The starting design was a nanobody modelled against a largely helical patch of an RNA polymerase sigma factor from Bdellovibrionales.

Target sequence: MNDLSDEDLLIKLSEGERKALDILYLRHSGRVLSYALKRRLSQERAEDLLQIVFLQIYRKKHLYDPKHSALAWIYVITRSELKDYRNREIKDFLEWDDSLSQTDESAPIIEEKDEADALLKDLKPREQEVLRLRYLDEMEYNEIAALLQESESNIRQIVSRSLKFLRGQKPKGASK

Starting nanobody: EVQLVESGGGLVQAGGSLRLSCVASGIIIGDRIMAWYRQPPGNERDWVATIFFSATDYADSVKGRFTVSRDNAKNTLYLQMNSLEPEDTATYYCWDDDTKIWGQGTLVTVSS

Backbone model:
């Protein structure tokens, strides 16, 4: 079982082979933990998130589509769970400061997706998707290639051309 | 021999609380995926809660009222049930994912 691909391990997990989850955990816990820490979770919260992510993989194992990259699917779950963490933290902070806030219905929710949407709006949808996977989800080029059914070389070219396009659209003296 | 033995069920008034226990023997429950299920009278077995390490997930019908936990020193899985409703009436089962073993169940009856 340790020689199986991540995709085959998710298939085995969906068939009831619990040990497949252990192997996926050993392979990818470091990536999930690193992703959380880079987004400023404490060590303890990042470990909690890691456990939640793998519980959700177990719970949702029948929803995995084997035509797509397992690691990309793991990152989708990781991103979703991190978003929930951030939304709860922002809400708790605003509720803590009751005496100063009267914007319960319009309280701001800061989402990294909205900031990325604004930055990438002038790119074609495919180019936006590749840049999000590369820079927001911190995926490796070969993993993006597998997810999108492209060559790794083509993914690298998309990133390079998209970054050139964005730099060419900015006024001189503006920074990214 | 691997065994899971549930206890703590009984008759309780609506709004009350119960704590179910599932004592494991023949395995160490550790960080395993374990779950609680329930079977209401005349119905199929429904998922209630799952635990993996300290991470938990719950059916929508019990979120905020039920808490799954475990005590590795006692090799025991718990289900704390608060704000019980008549629809919580069921036989409750402990389940271990690694062995696919069910406990024998403990009956919970919630009267209005």

Numbering runs sequentially along each chain, without an antibody scheme. The binder's CDR2 lay across target Y25 and the helix running from Q51 to R59, while CDR1 and CDR3 met target R18 and Y58. All structures and outcomes described here were computed rather than measured.

The first trial replaced binder D with E at position 57 and D with G at 97. D57 had bonded to target Q56 and R59, and D97 to R18 and Y58. The variant was predicted to be a far worse binder than the baseline. It had no reliable placement, perhaps because one acid was lengthened and the other removed.

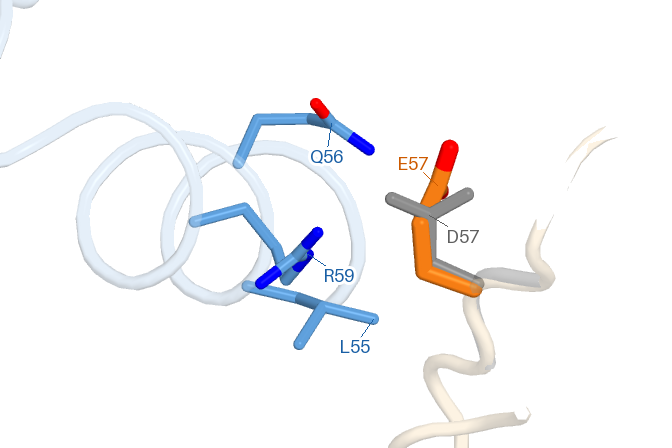
D to E at 57 near target L55, Q56 and R59, laid onto the earlier pose, with the old side chain gray, the new orange and target residues blue. The close-ups each come from a single predicted structure, whose polar contacts are dashed; the text follows the consensus of the predictions, so the two can differ.

Next came I to V at position 33 and T to A at 50, where the old residues rested against target R18 and Y58, and L55, respectively. The modelled grip was worse. No clear pose emerged; shortening both side chains may have loosened the packing.

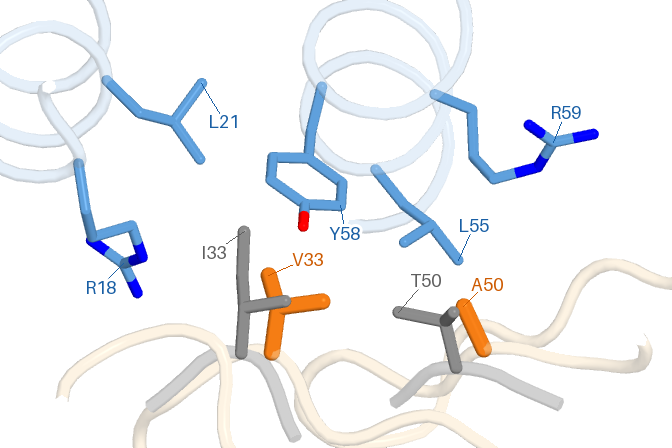
I to V at 33 and T to A at 50, with target R18, L55 and Y58.

The third trial combined R to G at position 32, S to G at 54 and D to M at 97. R32 had grazed target R18, S54 hydrogen-bonded to Q51, and D97 engaged R18 and Y58. Predicted binding was much looser. The pose was uncertain, plausibly because polar groups were lost at both ends of the site.

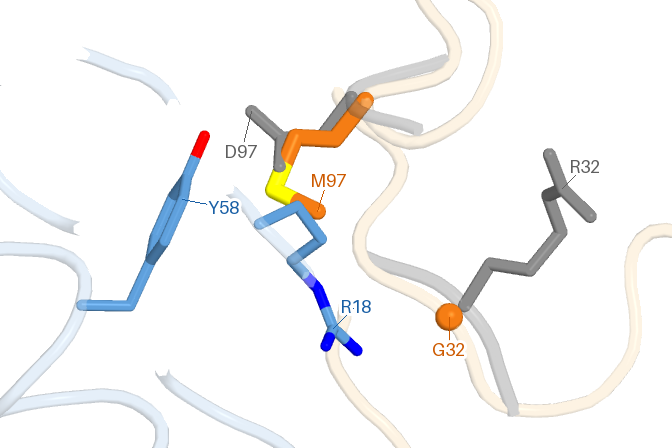
D to M at 97 and R to G at 32, laid onto the earlier pose near target R18 and Y58.

The fourth made D to E at position 31, F to I at 52 and A to F at 55. D31 had brushed target R18, F52 lay against Y25, F54 and L55, and A55 against Q51, I52 and L55. Relative to the baseline, the variant was expected to bind far worse. It found no dependable pose, and a phenyl ring may have been too large for the alanine's niche.

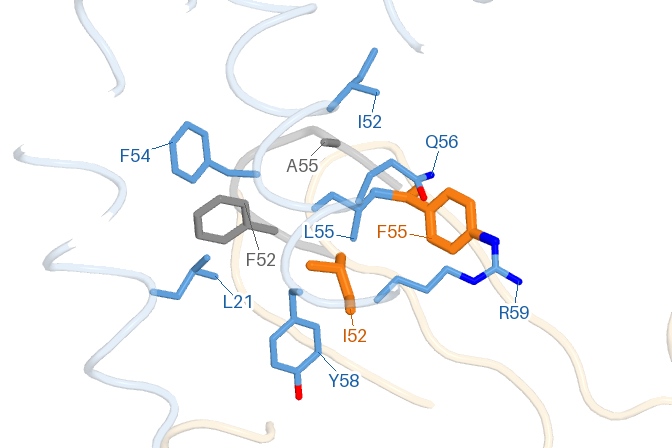
F to I at 52 and A to F at 55, with target I52, F54 and L55.

The fifth tried R to H at position 32, beside target R18, F to W at 52, against Y25, F54 and L55, and S to T at 54, bonded to Q51. The computed interaction was far stronger, and this became the baseline. W52 covered target Y25, Q51 and F54, T54 kept both hydrogen bonds, and H32 made no lasting contact. Binder T50 shifted from target L55 to R59. The broader indole may have suited this aromatic patch, although no replacement was tested alone.

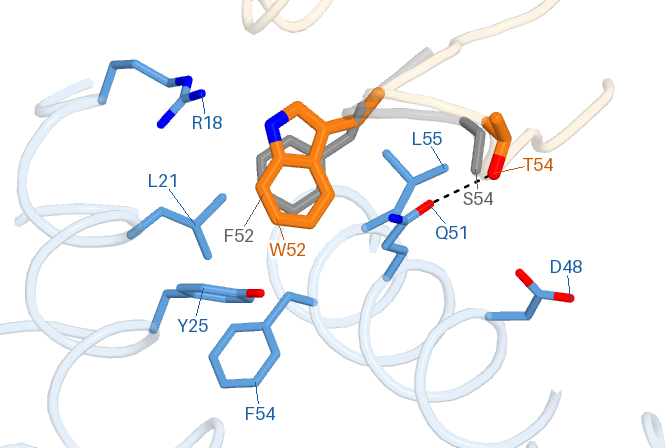
F to W at 52 and S to T at 54, with target Y25, Q51 and F54.

The sixth trial changed I to M at position 33, D to V at 97 and D to E at 98. I33 had touched target R18 and Y58, D97 now bonded only to Y58, and D98 formed a salt bridge with R18. The variant was predicted to be a much poorer binder. It adopted a different pose, near target L119, Y135, L163 and L166, with E98 unfavorably close to target E115. The added hydrophobic groups may have favored this other surface.

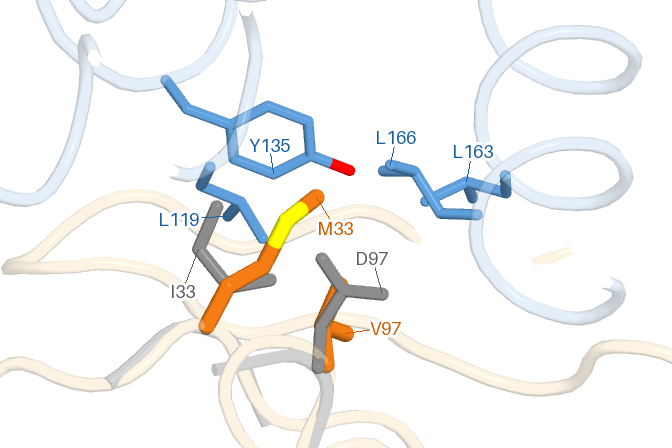
I to M at 33 and D to V at 97, with the old binder laid onto the new pose near target L119, Y135, L163 and L166.

The seventh made D to G at position 31, T to I at 54 and K to T at 100. D31 and K100 had only skimmed target R18 and G16, whereas T54 bonded to Q51. The modelled grip was far worse. No pose was secure, possibly because isoleucine offers Q51 no polar side chain.

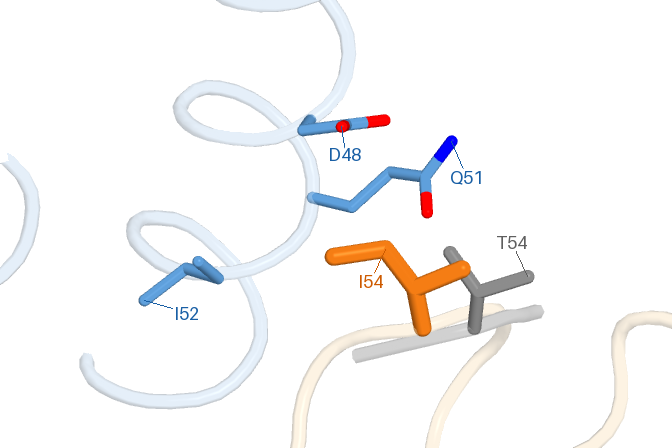
T to I at 54, with target D48, Q51 and I52.

The eighth paired F to M at position 53, against target Q51, with K to R at 100, lightly touching G16. Predicted binding was much looser. M53 still met Q51 and R100 had no stable partner, small differences that did not explain so large a loss.

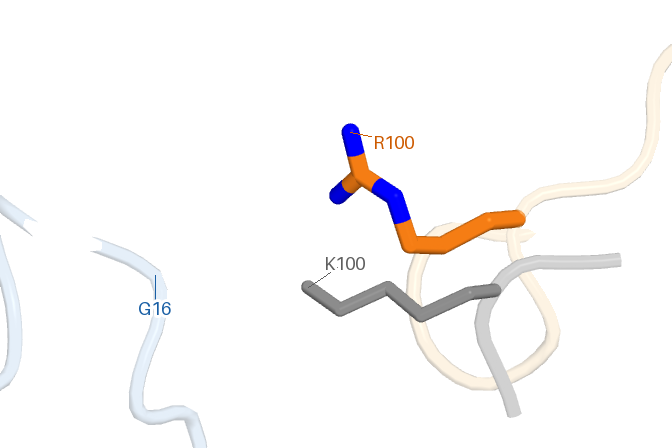
K to R at 100, with target G16.

The ninth introduced I to R at position 33, against target R18 and Y58, and A to R at 55, against Q51, I52 and L55. This was expected to bind far worse than the baseline. Its placement was unresolved; R33 may have repelled target R18, and R55 may have lacked room.

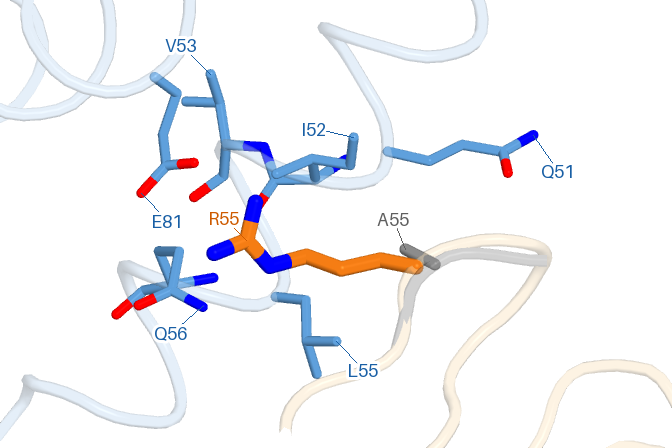
A to R at 55, laid onto the earlier pose near target Q51, I52 and L55.

The tenth combined I to T at position 28, D to G at 31 and I to V at 33. I28 had no regular contact, D31 grazed target R18, and I33 met R18 and Y58. The computed interaction was stronger, and all three were carried forward. T28 stayed free, V33 kept both contacts, and G31 gained a backbone hydrogen bond to R18, perhaps through added loop flexibility. G31 and V33 had each appeared in poorer variants, so their value probably depended on the accompanying replacements.

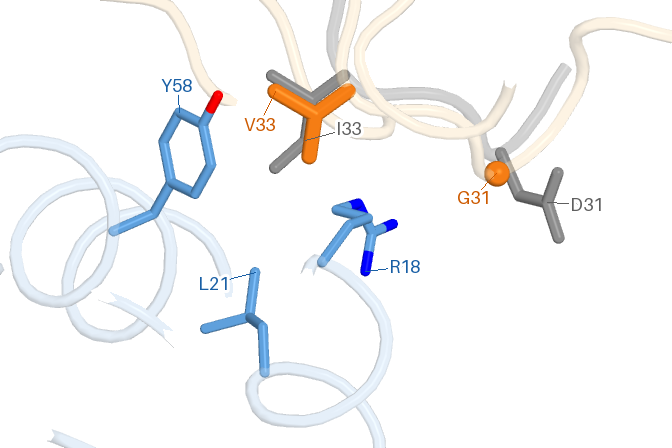
I to V at 33 and D to G at 31, with target R18 and Y58.

The eleventh made A to L at position 55, D to R at 97 and D to S at 98. A55 had nestled against target Q51, I52 and L55, while the aspartates bonded to Y58 and R18, respectively. The variant was predicted to be a far worse binder. It had no trustworthy pose, consistent with crowding at 55 or a positive charge facing target R18.

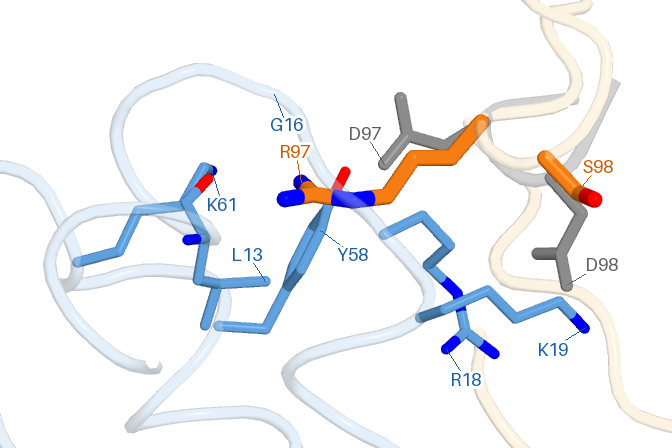
D to R at 97 and D to S at 98, laid onto the earlier pose near target R18, K19 and Y58.

The twelfth tried F to M at position 53, T to R at 54 and D to T at 57. F53 had brushed target Q51, T54 bonded to it, and D57 bonded to Q56 and R59. The modelled grip was about the same, and the baseline stood. M53 met Q51, while R54 kept the backbone bond and gained a salt bridge to target D48. T57 merely rested on L55 and R59, and binder T50 lost R59. The new salt bridge may have offset the lost one.

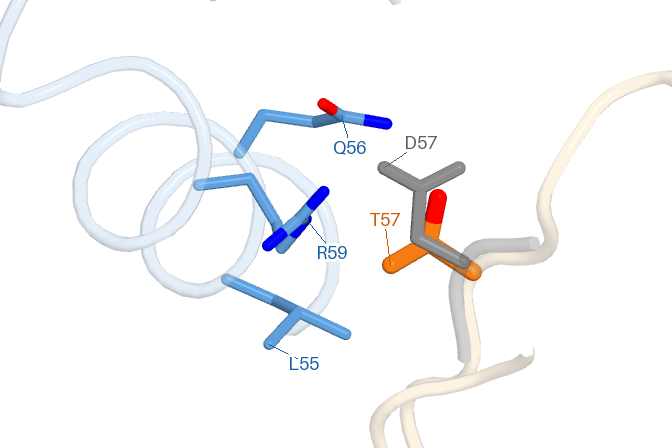
D to T at 57, with target L55, Q56 and R59.

The thirteenth changed T to I at positions 54 and 56 and D to G at 98. The old residues had bonded to target Q51, skimmed L55 and paired with R18, respectively. Predicted binding was much looser. No firm pose was found, perhaps because two polar anchors went together.

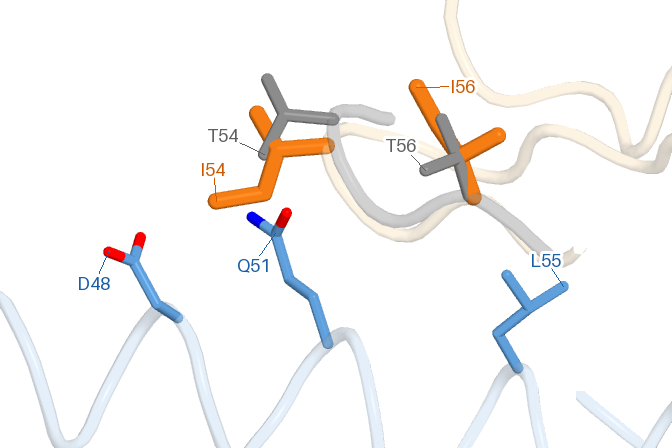
T to I at 54 and 56, laid onto the earlier pose near target Q51 and L55.

The fourteenth made G to S at position 30, which had no consistent contact, and F to R at 53, which grazed target Q51. The variant was expected to bind better and became the baseline. S30 remained free, while R53 lay against target Y25 and Q51, plausibly helped by its long reach and flat guanidinium group. Binder W52 also gained target L21, D97 touched R18 again, and D98 added a salt bridge to K19.

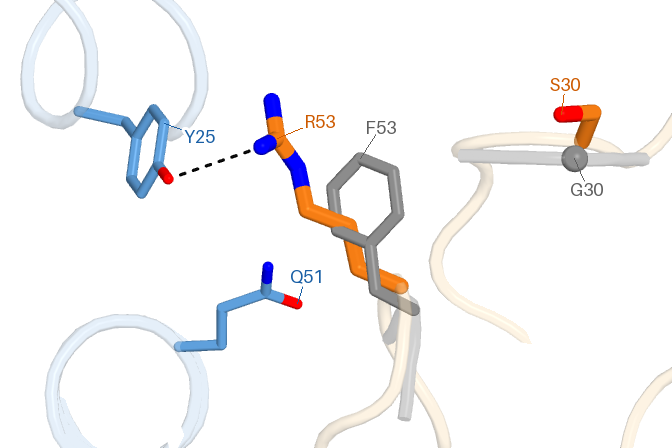
F to R at 53 and G to S at 30, with target Y25 and Q51.

The fifteenth combined D to P at position 97 with K to R at 100. D97 had touched target R18 and bonded to Y58, and K100 bonded to the G16 backbone. The computed interaction was far weaker. P97 only leaned on Y58, and R100 lost G16. Although binder D57 packed against target R59, T54 lost its Q51 bonds and D98 its K19 bridge, suggesting a disturbance across the site.

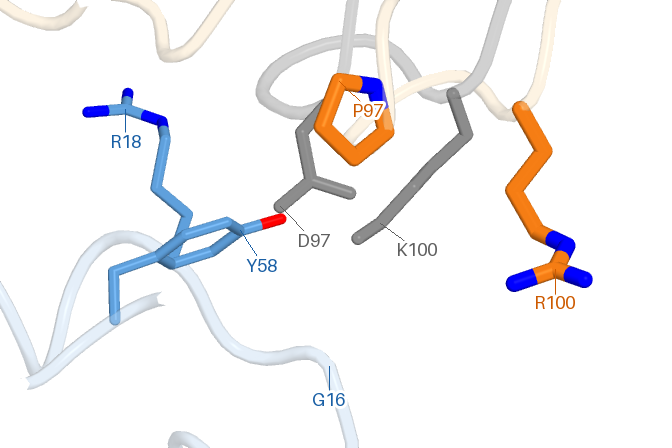
D to P at 97 and K to R at 100, with target G16, R18 and Y58.

The best design was that of the fourteenth trial, carrying T28, S30, G31, H32, V33, W52, R53 and T54. It had a confidently modelled interface and was predicted to bind far better than the start.

Final nanobody: EVQLVESGGGLVQAGGSLRLSCVASGITISGHVMAWYRQPPGNERDWVATIWRTATDYADSVKGRFTVSRDNAKNTLYLQMNSLEPEDTATYYCWDDDTKIWGQGTLVTVSS

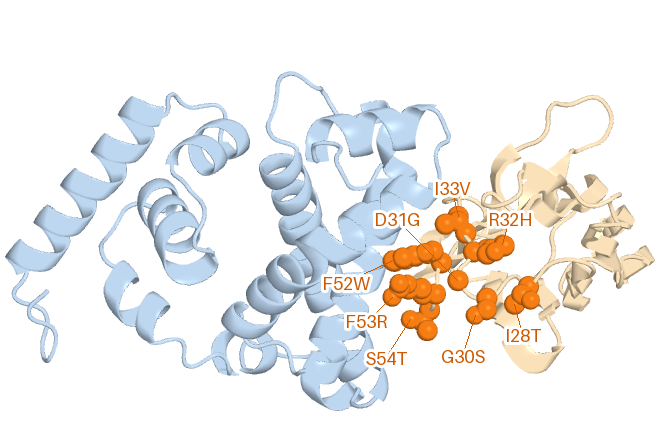
The final complex, with the target pale blue, the binder pale orange and side chains differing from the start as orange spheres.

Overall, the predictions favored a binder with a large aromatic at 52 against target L21, Y25 and F54, arginine at 53 beside Y25, a polar residue at 54 bonding to Q51, and a small alanine at 55. Target R18 and Y58 suited glycine at 31, a branched aliphatic residue at 33 and aspartate at 97, with aspartate at 98 pairing with R18 and K19. Aspartate at 57 complemented target Q56 and R59, though it appeared exchangeable alongside arginine at 54. The predictions disfavored every variant with bulk at 55, isoleucine at 54, or a replacement at 97, 98 or 100, although these changes were always tested in combination with others.